# Side-chain replacements in a minibinder against an oxidoreductase

The starting design is an 86-residue helical minibinder that rests its first two helices against an oxidoreductase from a Gammaproteobacteria bacterium. All structures and binding effects here are computed, not measured.

Target sequence: MADQPRLRKPDTRTALAELLSQMRATFPLDAPDSRLCNLDCNGCSKKLLEFLEMQIEDWERRLGEGETPTFGDLEKLGRMARKIHRALVRNGVLSPDRNPEARS

Starting design: QSFFEYQFEYIIYNILKKALNGDYEYLSKQDLKDLLKFARSFLPIEQRRIRTAEAKGNKKRLRRARRYARVAQAAADKAEKLLEQA

Folding the sequences together gives this model.
């Protein structure tokens, strides 16, 4: 029964990778400027998306180099992603998602 | 709660649940401090969802938010207890 070592600590690498994957699936990181300018004339959304993509790429590189993120790294990335998501919804770049349980 | 927020909170819940069930003997003191802070930062998010779900009578969201809050609280308690032993 010991063919796999017991978990020695929670797998923050997998959790961070899942967060990054969800961020790439959600945020329009490759949207052309023409789409963004029609929805956000002051360019704040473009800067937020550029900043977000830099963070994603930095973490993808660090994970590929074998870095193990801390729980603090997860918390910061999660908070940043949630803040940017709210801003992009406010700016009209993202529509509010349909959550199946939002209507009760 | 948008679908993005729903998915994100599910990921956080799963890592905290794995932490709760994991072997903490190999976590450093700093890891435990980080885990404690992480769990405590998540807890008020789910506590607000409990209040909202109660106000709207949304039983599915209420059960989920209570489960997430319980796991976050338990993970924080376990990390805090282990820090006291270190």
């Amino acid at each position: 029964m010991a063919d796999q070592p017991r978990l020695r600590k929670p797998d923050t690498r997998t959790a961070l990778a899942e967060l990054l994957s969800q961020m790439r699936a959600t945020f329009p990181l490759d949207a052309p400027d023409s789409r963004l300018c029609n929805l956000d004339c002051n360019g704040c959304s473009k800067k937020l998306l550029e900043f977000l993509e830099m963070q994603i790429e930095d973490w993808e590189r660090r994970l590929g180099e074998g870095e193990t993120p801390t729980f603090g790294d997860l918390e910061k990335l999660g908070r940043m992603a949630r803040k940017i998501h709210r801003a992009l919804v406010r700016n009209g770049v993202l529509s509010p998602d349909r959550n199946p349980e939002a209507r009760s | 709660q948008s679908f993005f927020e729903y998915q994100f909170e599910y990921i956080i819940y799963n890592i905290l649940k794995k932490a709760l069930n994991g072997d903490y003997e190999y976590l450093s003191k700093q890891d435990l401090k980080d885990l404690l802070k992480f769990a405590r930062s998540f807890l008020p998010i789910e506590q607000r969802r409990i209040r909202t779900a109660e106000a709207k009578g949304n039983k599915k969201r209420l059960r989920r938010a209570r489960r997430y809050a319980r796991v976050a609280q338990a993970a924080a308690d376990k990390a805090e207890k282990l820090l006291e032993q270190a």

Binder helix 1 lays F4, F8, I11 and I15 along the target, while helix 2 gathers D34, L35 and F38 around target F71. Helix 3 reaches target E101. Each design is built from the best design so far and compared with it.

## F38->Y

Binder F38, in helix 2, lies against target F71, L74 and E75. Is the F38->Y variant predicted to be a stronger binder?

No, it is modelled as a much weaker one, with no reliable placement on the target. The added hydroxyl may be too bulky or polar for this spot.

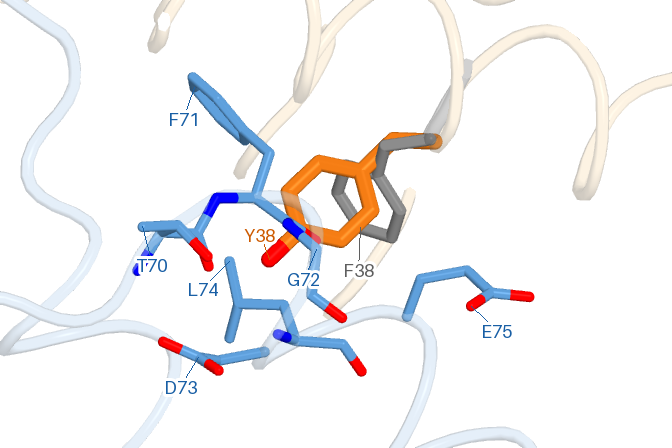
F38->Y overlaid on the starting pose near target F71, L74 and E75, with the old side chain gray, the new one orange and target residues blue. The close-ups each come from a single predicted structure, whose polar contacts are dashed; some don't hold up in repeat predictions, and the text doesn't count them.

## F4->L

Binder F4, in helix 1, nestles among target Q22, T26, A81, R82 and H85. What's the likely effect of F4->L?

A loss in binding is predicted, and the binder's position becomes uncertain. Leucine is still hydrophobic, but probably fills this pocket less fully than a flat ring.

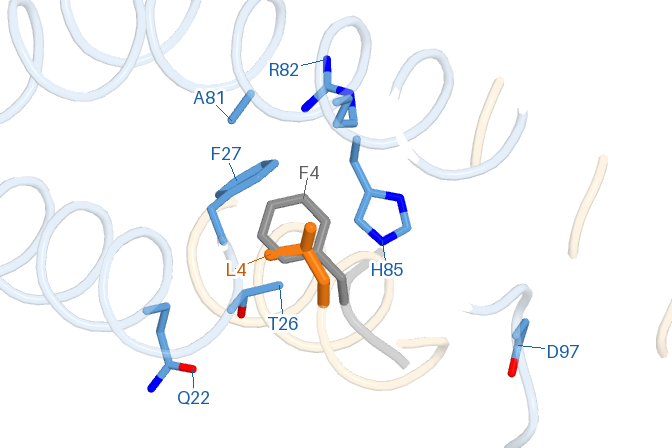
F4->L among target Q22, T26, A81, R82 and H85.

## F3->W, Y6->W and I11->V

In binder helix 1, F3 grazes target R98, N99 and P100, Y6 brushes N99, and I11 contacts E18 and L19. Do these replacements compromise predicted binding?

Yes, they do. Both tryptophans make only glancing contacts, and V11 merely skims target A15 and E18, although binder Y24 gains target P10 and F71. Shortening I11 may loosen the fit, but its effect is not isolated.

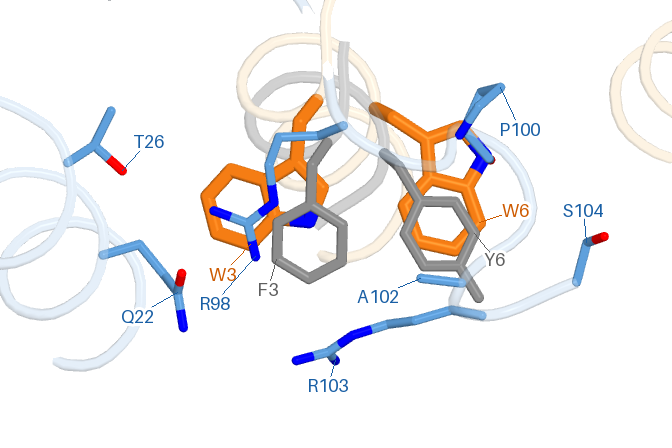
F3->W and Y6->W near target Q22, T26, R98 and P100.

## R61->M

Binder R61, in helix 3, touches target E101 and hydrogen-bonds to its backbone. Does R61->M tend to improve or spoil modelled binding?

It seems to do neither. M61 lets go of the target, while binder Q1 gains contact with target N99. The R61 hydrogen bond appears dispensable, and the starting design remains the best so far.

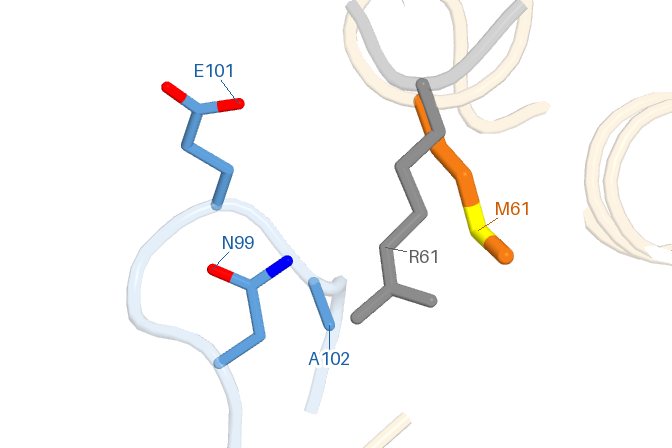
R61->M near target N99, E101 and A102.

## F3->N, F4->R and F38->I

Binder F3 skims the target loop around N99, F4 fills the pocket by target H85, and F38 meets target F71, L74 and E75. Is this variant expected to bind more strongly?

No, it is predicted to bind far more weakly, and no dependable complex emerges. Arginine puts positive charge near target R82, and isoleucine changes the shape at 38. Either could contribute, as could N3.

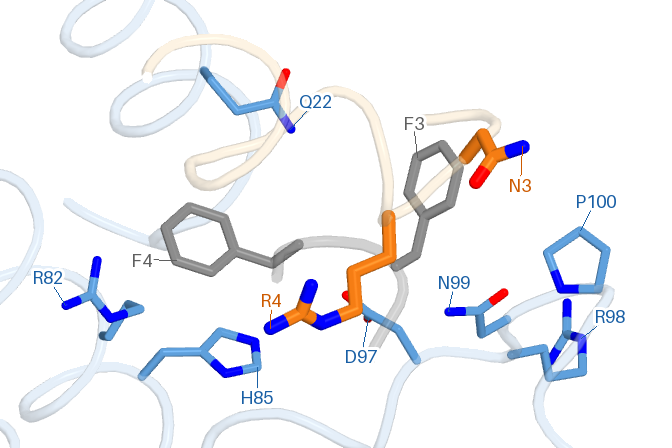
F4->R and F3->N overlaid on the starting pose near target Q22, R82, H85 and N99.

## Q1->Y, Y26->E and R64->K

Binder Q1 makes a backbone hydrogen bond to target N99, loop residue Y26 leans on target R8, and R64 forms a salt bridge with target E101. What are these replacements likely to do?

They are expected to reduce binding. Y1 only brushes N99, while E26 and K64 hold no lasting contact despite their suitable charges. Binder F38 also loses target L74, and binder S41 loses target E75, suggesting that the disturbance spreads.

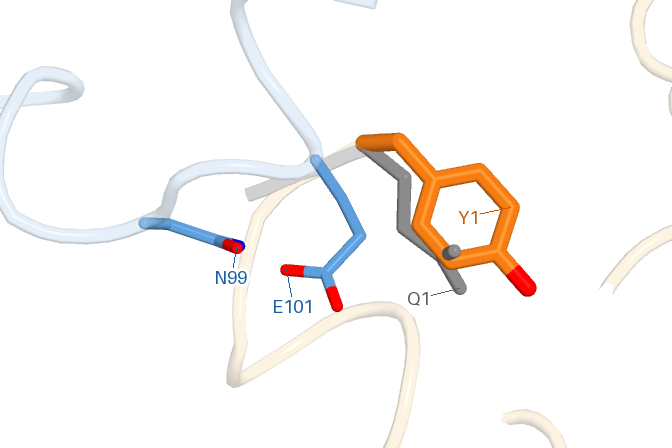
Q1->Y near target N99 and E101.

## L35->Y

Binder L35, in helix 2, rests on target F71. Does L35->Y compromise binding in the model?

Yes, predicted binding is compromised, and the binder's placement is doubtful. Tyrosine may suit the space beside F71 less well than the smaller, nonpolar leucine.

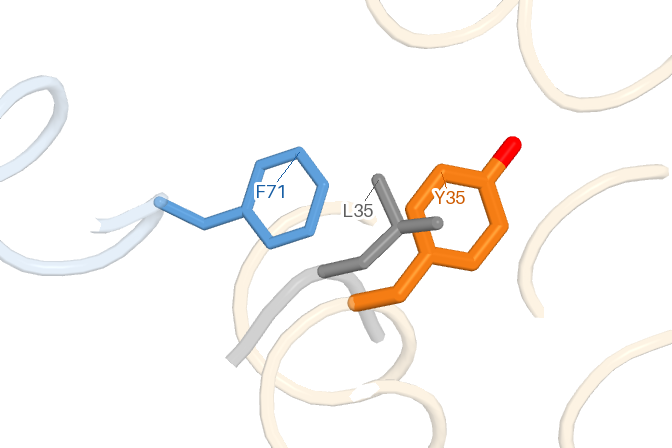
L35->Y beside target F71.

## F3->Y, Y6->M and N21->E

In binder helix 1, F3 and Y6 lightly touch the target loop around N99, and N21 has no regular partner. Do these replacements tend to improve or spoil predicted binding?

They tend to improve it. Y3 grazes target Q22 and N99, M6 and E21 make no persistent contact, and binder Y26 gains target L7. These contacts do not clearly explain the gain or single out one replacement. All three carry forward in the new best design so far.

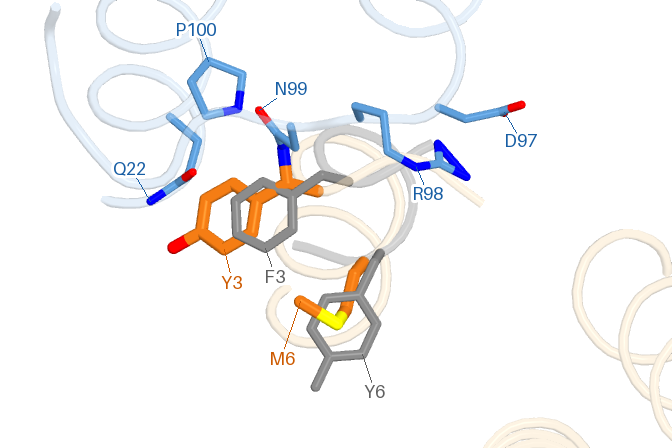
F3->Y and Y6->M near target Q22, R98, N99 and P100.

## Q7->N, F8->D and D34->M

Binder Q7 touches target Q22, F8 lies across target L19, G78 and R82, and D34 meets target F71. Is this variant a stronger binder by prediction?

No, it is computed to be much weaker and finds no convincing position. Glycine leaves room for a ring to lie close to the target helix, and a short, charged aspartate probably cannot cover that patch. The other replacements may also contribute.

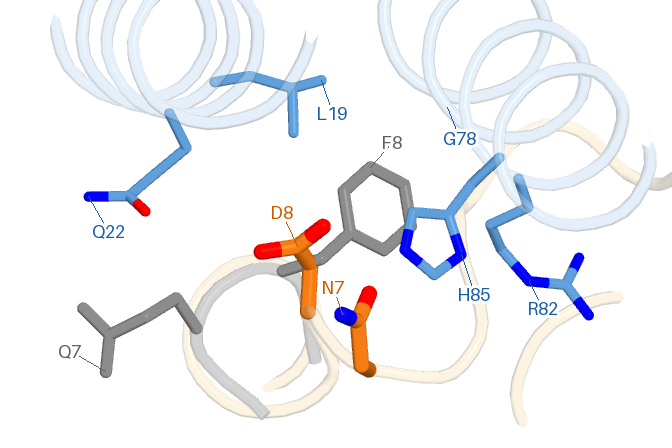
F8->D and Q7->N overlaid on the earlier pose near target L19, Q22, G78 and R82.

## K18->M, D34->Q and R48->Y

Binder K18 and R48, in helices 1 and 2, have no consistent target contact, while D34 touches target F71. What's the likely effect of these replacements?

Binding is predicted to weaken. Q34 keeps F71 and hydrogen-bonds to the backbone of target G72, M18 skims target P10 and D11, and Y48 stays free. However, binder I15, Y26 and S41 lose target D11, L7 and E75, respectively, which may outweigh the new bond.

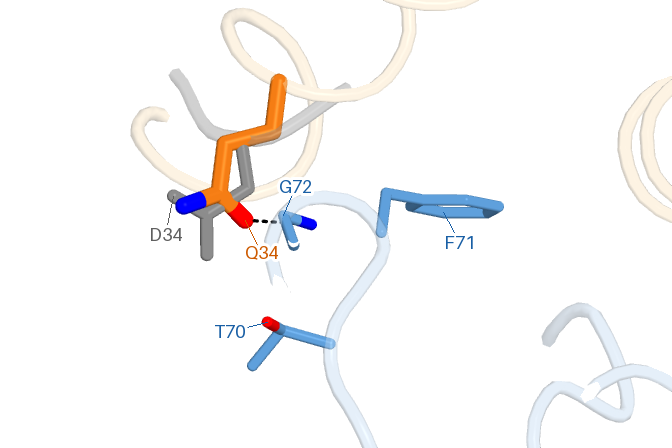
D34->Q beside target T70, F71 and G72.

## K18->E, D23->W and L35->Y

Binder K18 stands clear of the target, loop residue D23 brushes target R8, and L35 contacts target F71. Is predicted binding compromised by these replacements?

Yes, it is. E18 forms a salt bridge with R8, W23 spreads over target R8, K9 and P10, and Y35 keeps F71, while binder Y26 loses target L7. L35->Y was unfavorable alone, so it may mask any benefit from the others.

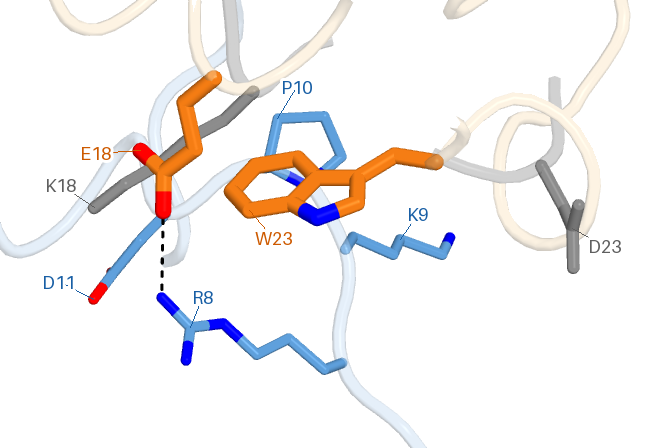
D23->W and K18->E near target R8, K9, P10 and D11.

## K18->Y

Binder K18, late in helix 1, has no stable partner on the target. Is K18->Y expected to improve or spoil binding?

It is expected to spoil it. Y18 only grazes target P10. Binder I15 trades target P10 and D11 for F71 and L74, and binder L27 loses target K9, suggesting a looser hold on that loop.

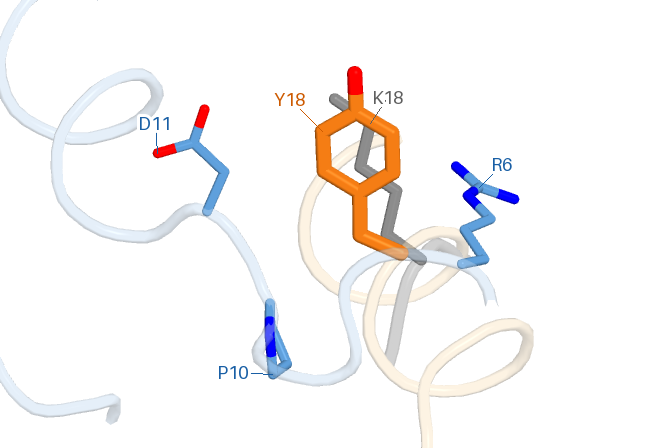
K18->Y near target R6, P10 and D11.

## D34->L

Binder D34, in helix 2, sits against target F71. Is the D34->L variant a stronger binder in the model?

No, it is predicted to be a far weaker one. L34 scarcely reaches F71, binder F38 and S41 lose target L74 and E75, and binder I15 shifts from target D11 toward F71 and L74. Leucine seems a natural partner for a ring, but aspartate may help seat helix 2.

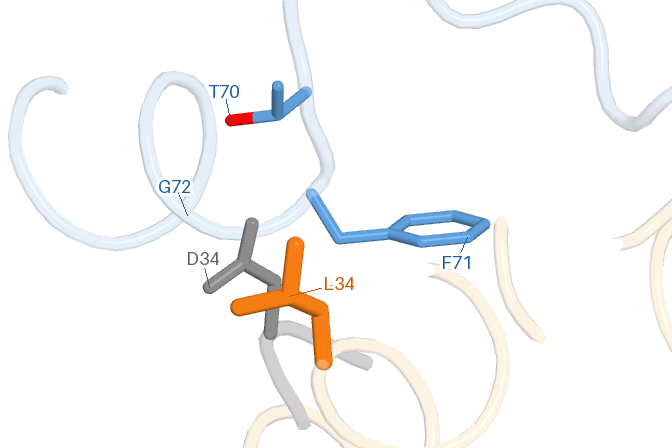
D34->L beside target T70, F71 and G72.

## F8->Y, I11->Y and G22->A

Binder F8 covers target L19, G78 and R82, I11 touches target A15 and E18, and loop residue G22 has no lasting contact. What effect are these replacements likely to have?

A large loss in binding is expected, with no trustworthy arrangement of the pair. The tyrosines may crowd the interface, or alanine may strain the loop; this design cannot separate those causes.

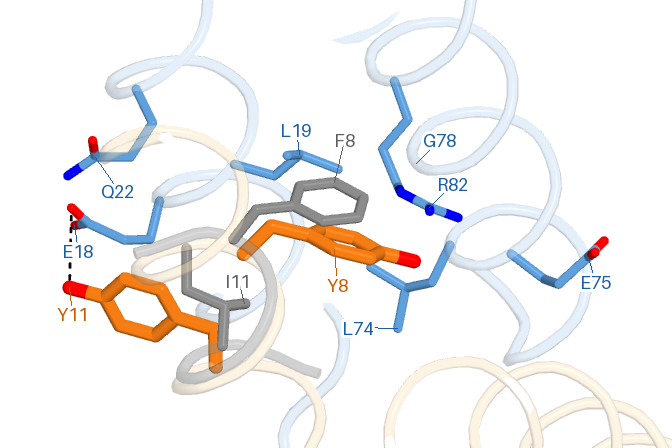
I11->Y and F8->Y near target E18, L19, G78 and R82.

## I15->L

Binder I15, in helix 1, contacts target P10, D11 and A15. Does I15->L compromise computed binding?

It doesn't; it is predicted to strengthen it. L15 keeps P10 and A15 and trades D11 for target T12 and F71, while binder Y26 moves from target L7 to R8. Leucine branches farther from the backbone, which probably lets it span P10 and F71. It joins the best design so far.

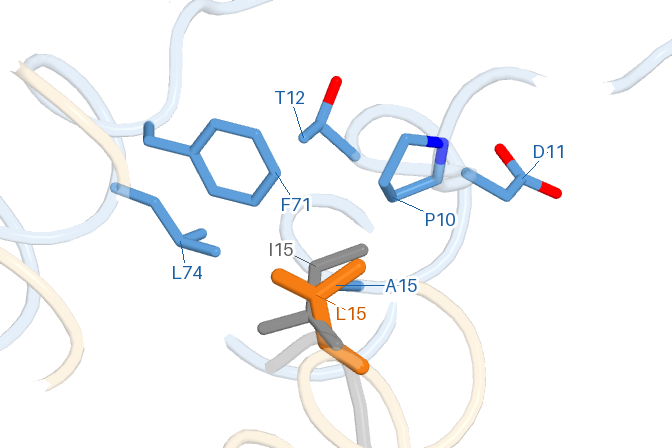
I15->L among target P10, T12, A15 and F71.

## F8->N, L15->G and D31->G

Binder F8 rests on target L19, G78 and R82, L15 contacts target P10, T12, A15 and F71, and D31 skims target K9 and F71. Do these replacements tend to help or harm predicted binding?

They harm it greatly, leaving no credible bound position. Stripping away hydrophobic side chains while putting flexible glycines into helices could damage both interface and fold.

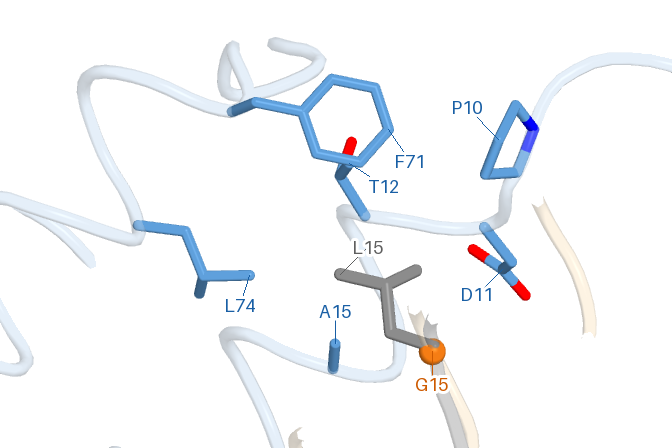
L15->G overlaid on the earlier pose near target P10, T12, A15 and F71.

## F38->L

Binder F38 lies against target F71, L74 and E75. Is the F38->L variant predicted to bind more strongly?

Yes, modelled binding is stronger, and the replacement is kept. L38 retains F71 and E75 but releases L74. Binder F4 and I11 gain target L19, and binder Y26 regains target L7. Since the larger tyrosine fared badly here, a compact leucine may let the binder settle more closely.

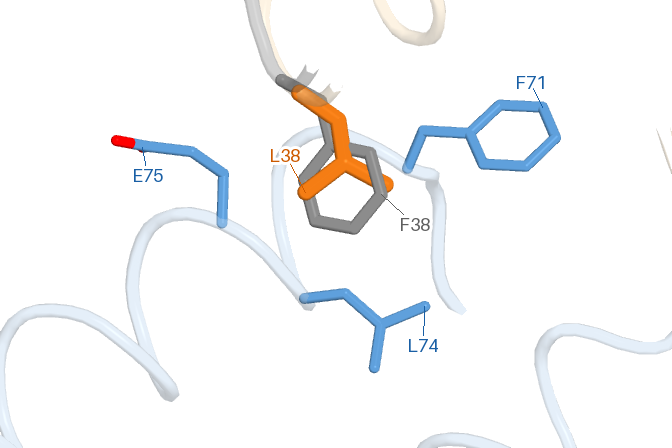
F38->L beside target F71, L74 and E75.

## What this target wants from a binder

The best design overall carries F3->Y, Y6->M, I15->L, N21->E and F38->L. It is predicted to bind far better than the start, with a confidently modelled interface.

Final design: QSYFEMQFEYIIYNLLKKALEGDYEYLSKQDLKDLLKLARSFLPIEQRRIRTAEAKGNKKRLRRARRYARVAQAAADKAEKLLEQA

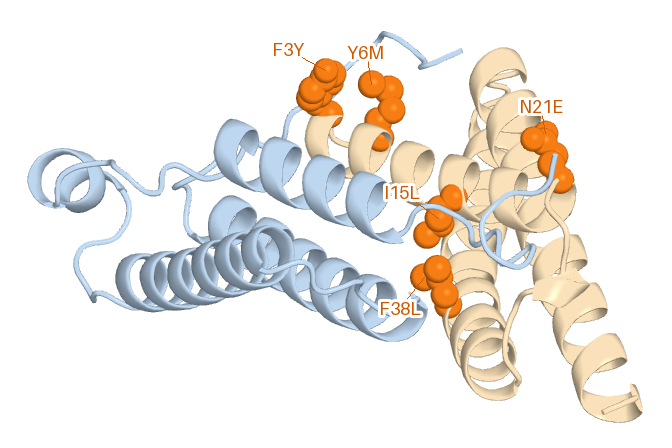
The final complex, with the target pale blue, the binder pale orange and side chains that differ from the start as orange spheres.

The predictions favor a hydrophobic stripe on binder helix 1: phenylalanine at 4 in the pocket by target Q22, T26 and H85, and leucine at 15 between target P10 and F71. F8 over target G78 and I11 against target L19 complete it, though neither was replaced alone.

On helix 2, they favor aspartate at 34 and leucines at 35 and 38 around target F71. At the edges, binder S41 hydrogen-bonds to target E75, and binder Y26 to the backbone of target R6.

They argue against tyrosine at binder positions 18, 35 or 38 and leucine at 4 or 34. Extra bulk or a new polar bond is no guarantee of better predicted binding; the modelled fit of both helices appears to matter more.